Biochemist: The target is the flagellar assembly protein FliW from Ignavibacteriota: MKIQNKQFGEIEFEQNSVIKFDEGLLGFEELKQFLLITEKDGFFFWLTSIDQPEIIFPLFSIKLLNEELKPLESVEPFGIVKLDKEPQNITINLKAPVFIDQDNKIGYQKIVENEEYPVDYPLFTNN

The starting minibinder is: MSRRERFKEIRRKMNELIKKLNELEESGEDPEEVKKLVEEIMKGMRELMKELLGGGFEVYEKMAR

Structure prediction before any mutation:
């Protein structure tokens, strides 16, 4: 199986790599099948729609940001990244995390009610 | 060095460069020298972003145990 887009070129994958989002993502509820792409030794993940491969959600591990967060072993929480050419403007949405269970190949997005999790958490601190 | 330690070091270095950039833009020093120093800082920031991005795209698979 293959997808192609401007960012990755051609990516070949097997059906068991497909992550199913039964309810899609907020604003993209129709997109139900994704591929999670990474860069070797990199820290970003790219949640890529299989049906519309030009639709890509950059993700960053919430566990990497917060050592005290200990989700279930099979489920990893990610924040959607708002990229910017200036690093100080890069933010991560911690209010509506994306959860991915690689063992079961499912994903979902939920809004958390904790005020400590802002929509625009800066990846780098300004002083 | 672990993945977490690598990230913390990159974040620390980036925060230091951002701080230096802000201080430099507020300093009121010679405009030509400020421009040169800003360009050096921006170069450092781009190199750190390359470390964050890594190299080559691949499908992410969690190893089964």
């Amino acid at each position: 199986m293959k997808i192609q887009n401007k960012q990755f070129g051609e990516i070949e994958f097997e059906q068991n790599s497909v992550i199913k989002f039964d309810e899609g993502l907020l604003g993209f509820e129709e997109l139900k099948q994704f591929l999670l792409i990474t860069e070797k030794d990199g820290f970003f993940f790219w949640l890529t729609s299989i049906d519309q491969p030009e639709i890509i959600f950059p993700l960053f591990s919430i566990k990497l940001l917060n050592e005290e967060l200990k989700p279930l072993e099979s489920v990893e929480p990610f924040g959607i990244v708002k990229l910017d050419k200036e690093p100080q403007n890069i933010t991560i949405n911690l209010k509506a995390p994306v959860f991915i269970d690689q063992d079961n190949k499912i994903g979902y997005q939920k809004i958390v009610e904790n005020e400590e999790y802002p929509v625009d958490y800066p990846l780098f601190t300004n002083n | 060095m672990s993945r977490r330690e690598r990230f913390k070091e990159i974040r620390r270095k980036m925060n230091e460069l951002i701080k230096k950039l802000n201080e430099l833009e507020e300093s009121g020093e010679d405009p030509e020298e400020v421009k040169k120093l800003v360009e050096e800082i921006m170069k450092g920031m781009r190199e750190l972003m390359k470390e964050l991005l890594g190299g080559g795209f691949e499908v992410y698979e969690k190893m089964a145990r």

Structural biologist: Every structure and binding outcome here is computed, with no experimental measurement behind it.

Biochemist: Take Met45Gln/Gly56Ser/Ala64Val. In the binder, Met45 in helix 2 touches FliW's Pro87, loop residue Gly56 hydrogen-bonds with FliW's Lys40 backbone, and Ala64 in helix 3 has no steady partner. Where does this design stand against the start?

Structural biologist: Ahead in predicted binding, so it becomes the baseline. Gln45 keeps Pro87, Ser56 hydrogen-bonds to FliW's Glu39 and Trp46, and Val64 meets its Asp84 and Lys85. The pose shifts, bringing binder Tyr60 against target Leu83. The added side chains may anchor helix 3, but no single mutation can take the credit.

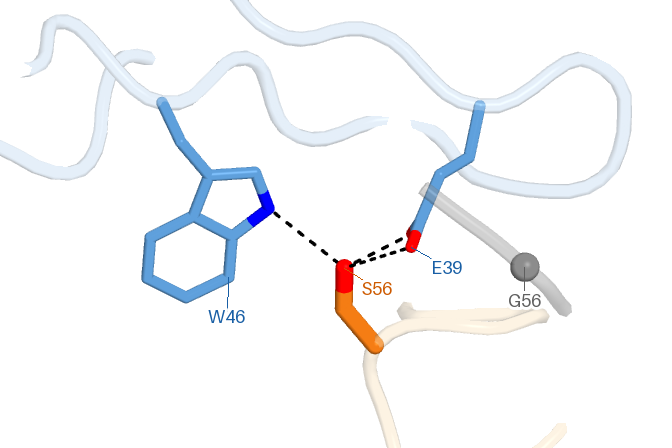
Gly56Ser near target Glu39 and Trp46, the old binder overlaid on the new pose, with the old side chain gray, the new orange and target residues blue. Here and below, any dashes link polar atoms that lie close in one sampled model; only those that persist from model to model count as bonds in the text.

Biochemist: Ile18, in helix 1, rests on FliW's Gln88. Is Ile18Val likely to reinforce the interaction?

Structural biologist: No, it is likely left as is, and the baseline stays. Valine keeps Gln88 and adds FliW's Asn126, so a methyl group seems dispensable here.

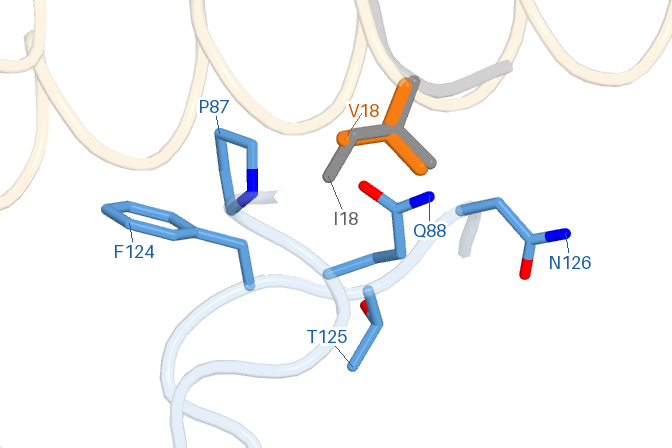
Ile18Val with target Gln88, Phe124 and Asn126.

Biochemist: In helix 1, Lys8 forms a salt bridge with FliW's Glu67, while Arg11 bonds to its Leu123 backbone and lies against Phe124. Ser56 holds target Glu39 and Trp46. Does Lys8Glu/Arg11Met/Ser56Asn improve recognition?

Structural biologist: No, predicted recognition worsens sharply, and no reliable pose emerges. Glu8 would face a like charge, and methionine cannot supply arginine's hydrogen bond, though any of the three could be responsible.

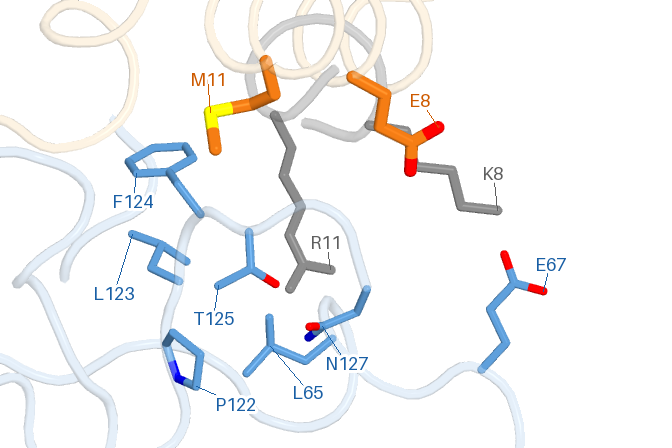
Arg11Met and Lys8Glu on the earlier pose, near target Glu67, Leu123 and Phe124.

Biochemist: Phe7, in helix 1, nestles among FliW's Phe43, Phe60, Leu64, Leu65 and Leu123. Gln45 touches target Pro87, and Val64 target Asp84 and Lys85. Does Phe7Leu/Gln45Leu/Val64Glu hold on more tightly?

Structural biologist: Seemingly not; its predicted grip loosens greatly, leaving the placement uncertain. Leucine may underfill Phe7's hydrophobic site, or Glu64 may repel Asp84.

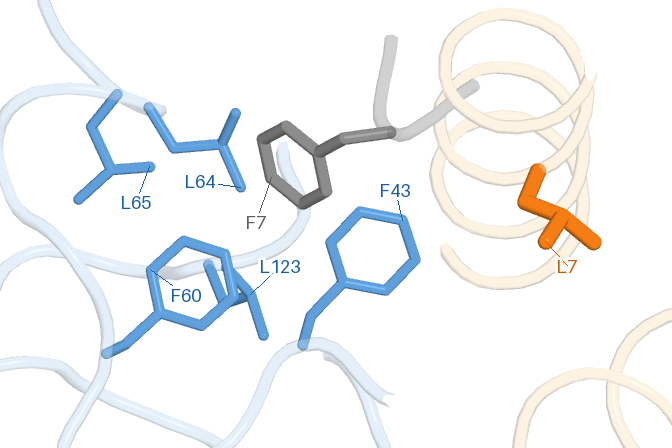
Phe7Leu on the earlier pose, among target Phe43, Phe60, Leu64, Leu65 and Leu123.

Biochemist: Arg3, near the start of helix 1, bonds to FliW's Gly42 backbone and leans on its Phe43. Does Arg3Lys lose affinity?

Structural biologist: No, predicted affinity is preserved, and the baseline stands. Lysine makes both contacts, presumably because it too has a long stalk ending in a hydrogen-bond donor.

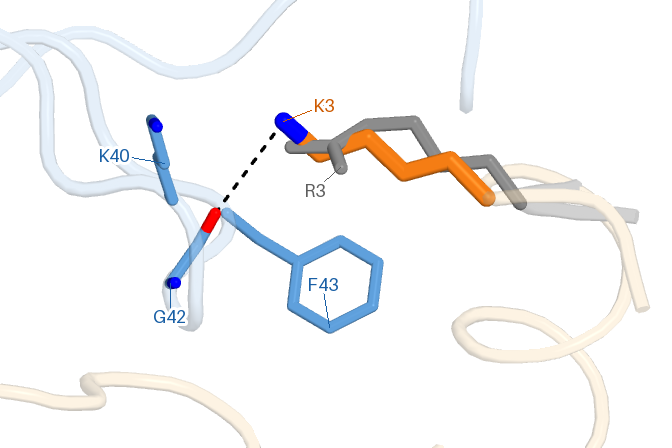
Arg3Lys with target Gly42 and Phe43.

Biochemist: Tyr60, in helix 3, sits against FliW's Leu83 and bonds to its Asp84 backbone. Where does Tyr60Ser stand?

Structural biologist: Far behind the baseline in predicted binding. The pose shifts, putting Ser60 by FliW's Leu36, Thr38, Phe45 and Gln102, where Tyr60 lies in the starting design. Binder Ser56 loses its bonds to target Glu39 and Trp46. Serine is probably too short to secure helix 3 at Leu83.

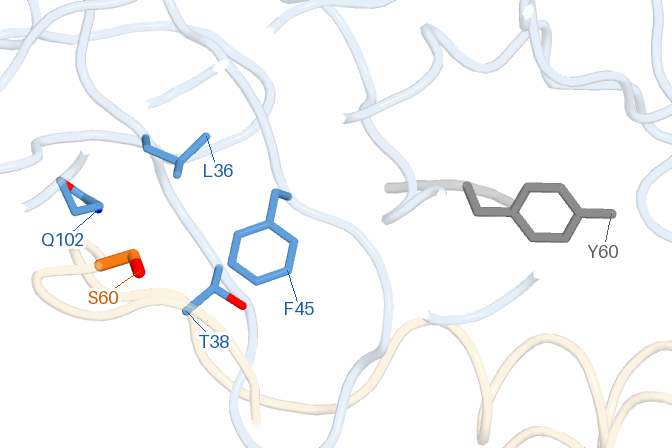
Tyr60Ser with the old binder overlaid on the new pose, near target Leu36, Thr38, Phe45 and Gln102.

Biochemist: Arg3 contacts FliW's Gly42 and Phe43, and Met14, in helix 1, its Pro87 and Phe124. Leu52, in helix 2, bonds to the target's Phe43 backbone and touches Phe43, Phe44 and Phe124. Is Arg3Leu/Met14Ile/Leu52Met likely to reinforce binding?

Structural biologist: No, it is likely undermined badly, with no convincing complex. Leu3 has no side-chain donor for Gly42, and the other swaps may fit the aromatic surface poorly; their effects cannot be separated.

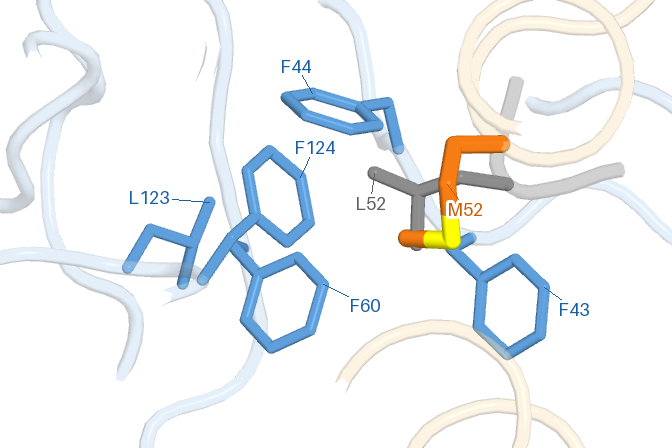
Leu52Met with target Phe43, Phe44 and Phe124.

Biochemist: Leu53, in helix 2, lies against FliW's Phe44 and Trp46. Does Leu53Met improve recognition?

Structural biologist: Yes, predicted recognition improves, making this the new baseline. Methionine touches the same rings. Binder Val59 gains target Phe8 and Trp46, and binder Lys62 bonds to the target's Lys6 backbone, although Ser56 loses its bonds to FliW's Glu39. The flexible side chain may let helix 3 settle better.

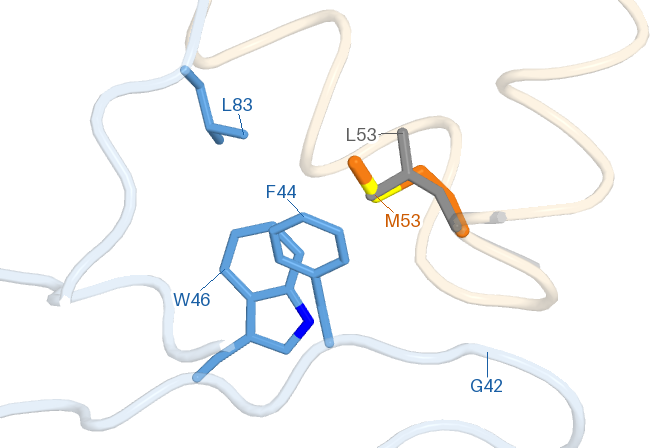
Leu53Met with target Phe44 and Trp46.

Biochemist: With Met53 now on those two target rings, does Met53Asp hold on more tightly?

Structural biologist: Seemingly not; the predicted grip is far looser, with no dependable pose. A short carboxylate would cover little of the rings and be costly to bury.

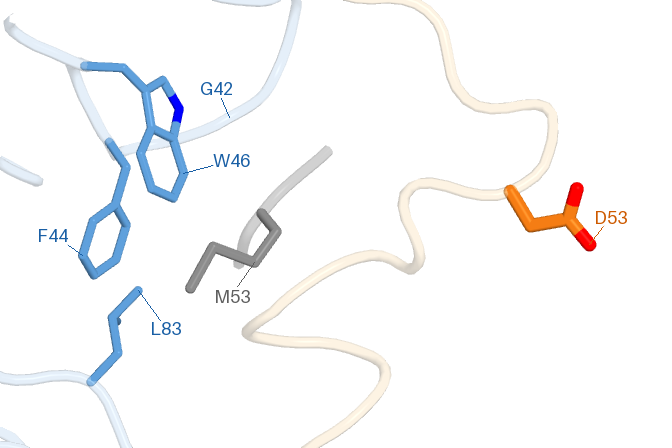
Met53Asp on the earlier pose, beside target Phe44 and Trp46.

Biochemist: Phe7 occupies FliW's hydrophobic site around Phe60, Arg11 contacts its Leu123 and Phe124, and Met14 its Pro87 and Phe124. Does Phe7Arg/Arg11Tyr/Met14Leu lose affinity?

Structural biologist: Yes, much of the predicted affinity is lost, and the binder cannot be placed reliably. Arg7 would put a charge among nonpolar residues, a plausible cause that this design does not isolate.

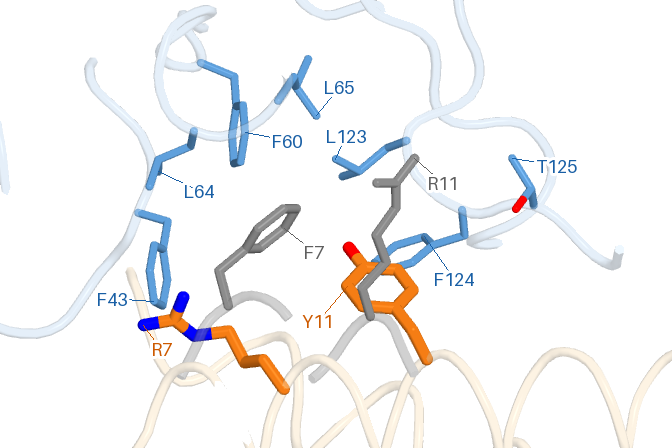
Arg11Tyr and Phe7Arg on the earlier pose, near target Phe43, Phe60, Leu123 and Phe124.

Biochemist: In this baseline, Ile18 touches FliW's Gln88 and Phe124. Where does Ile18Val stand here?

Structural biologist: Level in predicted binding, so isoleucine stays. Valine trades Phe124 for FliW's Asn126, while binder Leu52 picks up Phe124, perhaps compensating.

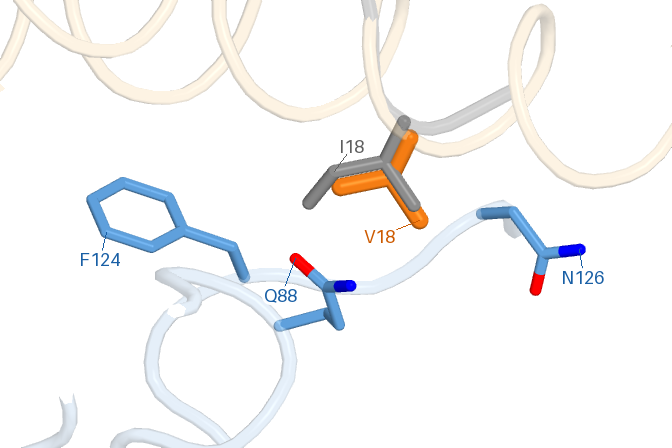
Ile18Val with target Gln88, Phe124 and Asn126.

Biochemist: Along helix 1, Arg4 bonds to FliW's backbone at Lys63 and Leu64, Arg6 at Asp41, and Arg11 at Leu123. Is Arg4Gln/Arg6Lys/Arg11Glu likely to reinforce the interaction?

Structural biologist: No, it is likely weakened severely, and no credible pose remains. Glu11 cannot donate to a backbone carbonyl, and the helix loses positive charge opposite an acidic target. Either could matter, as could the shorter Lys6.

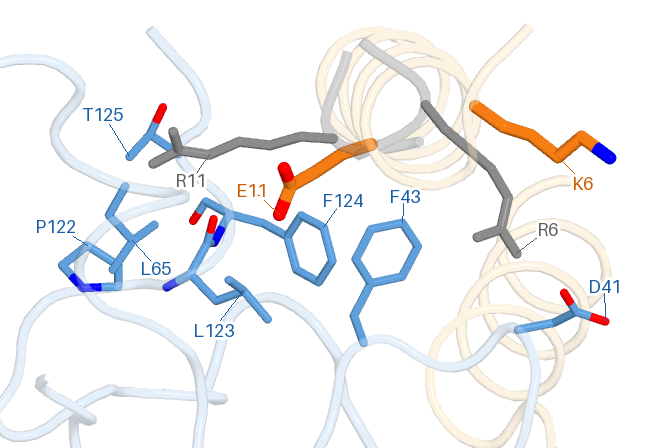
Arg11Glu and Arg6Lys on the earlier pose, near target Asp41, Phe43, Leu123 and Phe124.

Biochemist: Arg3 still contacts FliW's Gly42 backbone and Phe43. Does Arg3Val improve recognition?

Structural biologist: No, predicted recognition is much worse. Valine keeps Phe43 but loses the hydrogen bond, the pose shifts, and binder Ser56 leaves target Trp46. Since lysine is tolerated, this position appears to need a long donor.

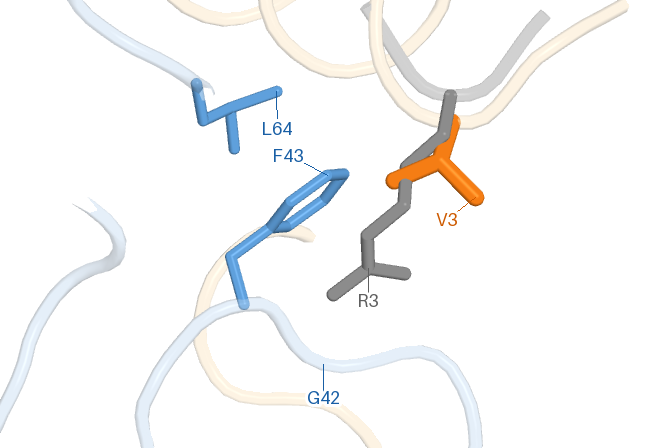
Arg3Val with target Gly42 and Phe43.

Biochemist: Besides bonding to FliW's backbone at Lys63 and Leu64, Arg4 rests on its Leu64 and Glu67. Does Arg4Leu hold on more tightly?

Structural biologist: Seemingly not; its predicted grip stays similar, and the baseline is unchanged. Leucine retains the packing without the hydrogen bonds, which suggests those bonds contribute little here.

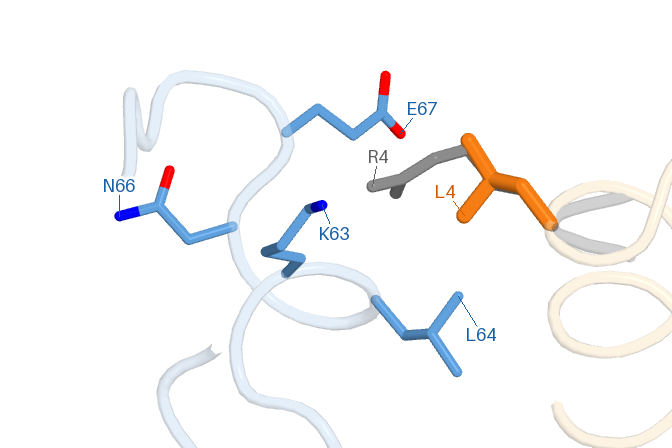
Arg4Leu with target Lys63, Leu64 and Glu67.

Biochemist: Arg11 contacts FliW's Leu123 and Phe124, Gln45 its Pro87, and Tyr60 its Leu83 and Asp84. Does Arg11Ile/Gln45Ala/Tyr60Phe lose affinity?

Structural biologist: Yes, predicted affinity falls steeply. Ile11 touches the same partners without a hydrogen bond, and Ala45 hardly reaches Pro87. The pose shifts, and Phe60 only grazes FliW's Ile37. Losing tyrosine's hydroxyl may release helix 3, but the other mutations confound that reading.

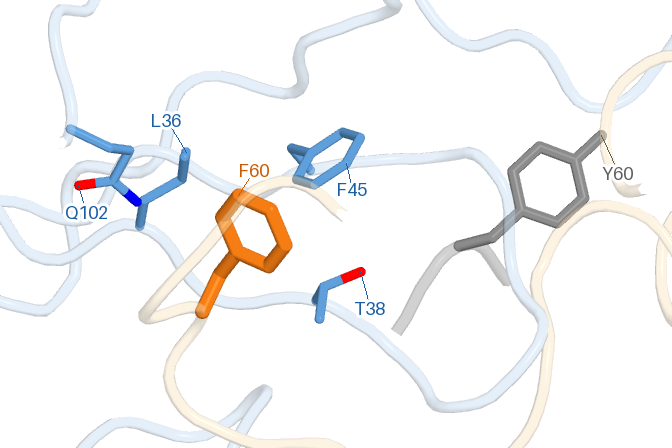
Tyr60Phe with the old binder overlaid on the new pose, near target Leu36, Thr38, Phe45 and Gln102.

Biochemist: Val64 lies against FliW's Leu83, Asp84 and Lys85. Where does Val64Glu stand by itself?

Structural biologist: Far behind in predicted binding, without a trustworthy pose. A carboxylate beside Leu83 and Asp84 is probably unfavorable despite the nearby Lys85. This mutation might alone explain the earlier triple containing it.

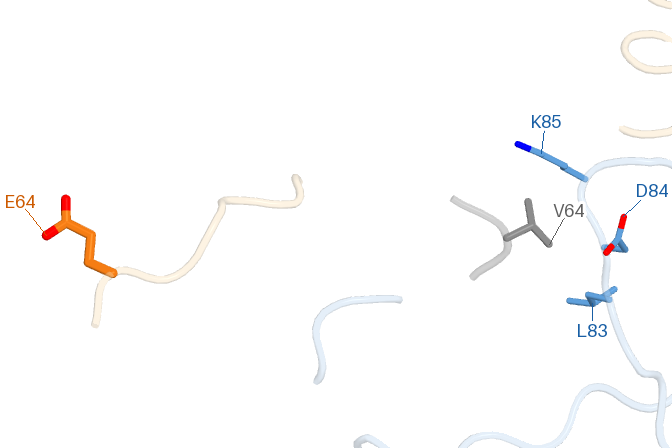
Val64Glu on the earlier pose, beside target Leu83, Asp84 and Lys85.

Biochemist: Asn15, in helix 1, touches FliW's Phe124 and bonds to its Thr125 backbone. Loop residue Gly55 brushes target Glu39 and Lys40, and Val64 covers target Leu83 through Lys85. Is Asn15His/Gly55His/Val64Asn likely to reinforce binding?

Structural biologist: No, it is likely undermined heavily. His55 gains hydrogen bonds to FliW's Glu39 and Asp41, but His15 merely touches Thr125, Asn64 keeps only Lys85, and binder Val59 leaves target Phe8 and Trp46. The new polar contacts apparently cannot repay those losses.

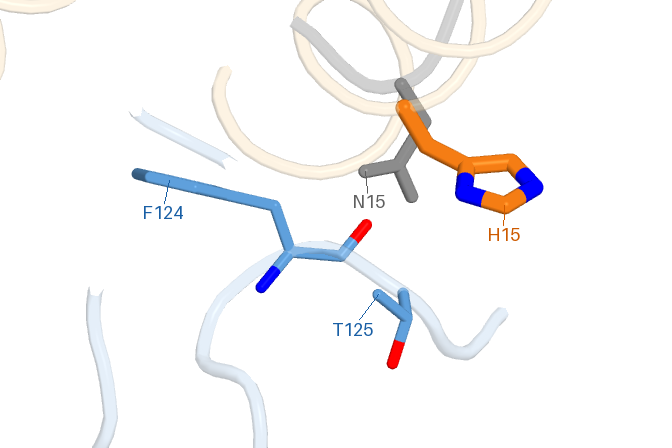
Asn15His with target Phe124 and Thr125.

Biochemist: The binder's own Glu39, in helix 2, has no steady partner. Met53 touches FliW's Phe44 and Trp46, and Lys62, in helix 3, its Lys6 and Gln7. Does Glu39Lys/Met53Leu/Lys62Arg improve recognition?

Structural biologist: No, predicted recognition worsens. Neither Lys39 nor Arg62 engages the target steadily, and Leu53 keeps only Phe44. Binder Val59 and Met63 also lose target Trp46. That fits methionine's earlier advantage, though Arg62 may contribute.

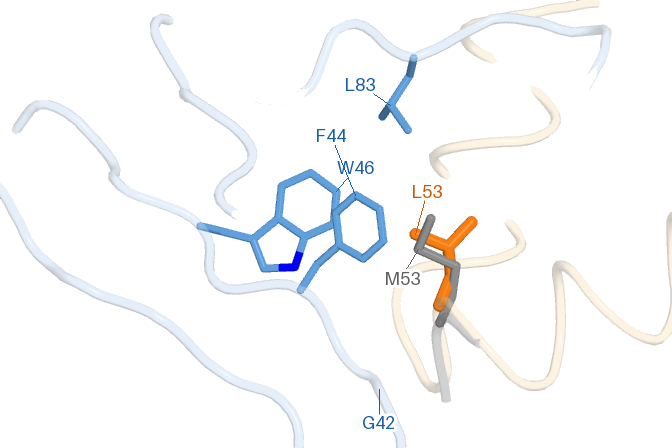
Met53Leu with target Phe44 and Trp46.

Biochemist: Which design is best overall?

Structural biologist: The one carrying Met45Gln/Leu53Met/Gly56Ser/Ala64Val, with a confidently modelled interface and far better predicted binding than the start: MSRRERFKEIRRKMNELIKKLNELEESGEDPEEVKKLVEEIMKGQRELMKELMGGSFEVYEKMVR

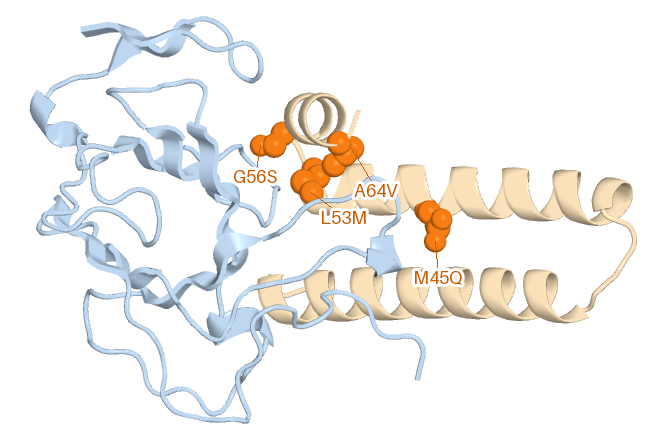
The final complex, with the target pale blue, the binder pale orange and the changed side chains as orange spheres.

Biochemist: What does FliW want from a binder?

Structural biologist: The predictions favor hydrophobic packing supported by hydrogen bonds to its backbone. In helix 1, position 3 suits a long donor, arginine or lysine, for target Gly42. Phe7 fills the site around target Phe43 and Phe60, while Arg11, Met14 and Asn15 line target Phe124. These look worth keeping, though they are changed only in combinations. Position 4 tolerates leucine, and 18 valine.

In helix 2, position 53 favors methionine over leucine against target Phe44 and Trp46. Beyond it, the favored arrangement has Ser56 and Val59 on target Trp46, Tyr60 reaching target Leu83 and Asp84, and a nonpolar valine at 64. The predictions argue against acids at 53 or 64, valine at 3 and serine at 60, and probably against trading packing for extra hydrogen bonds.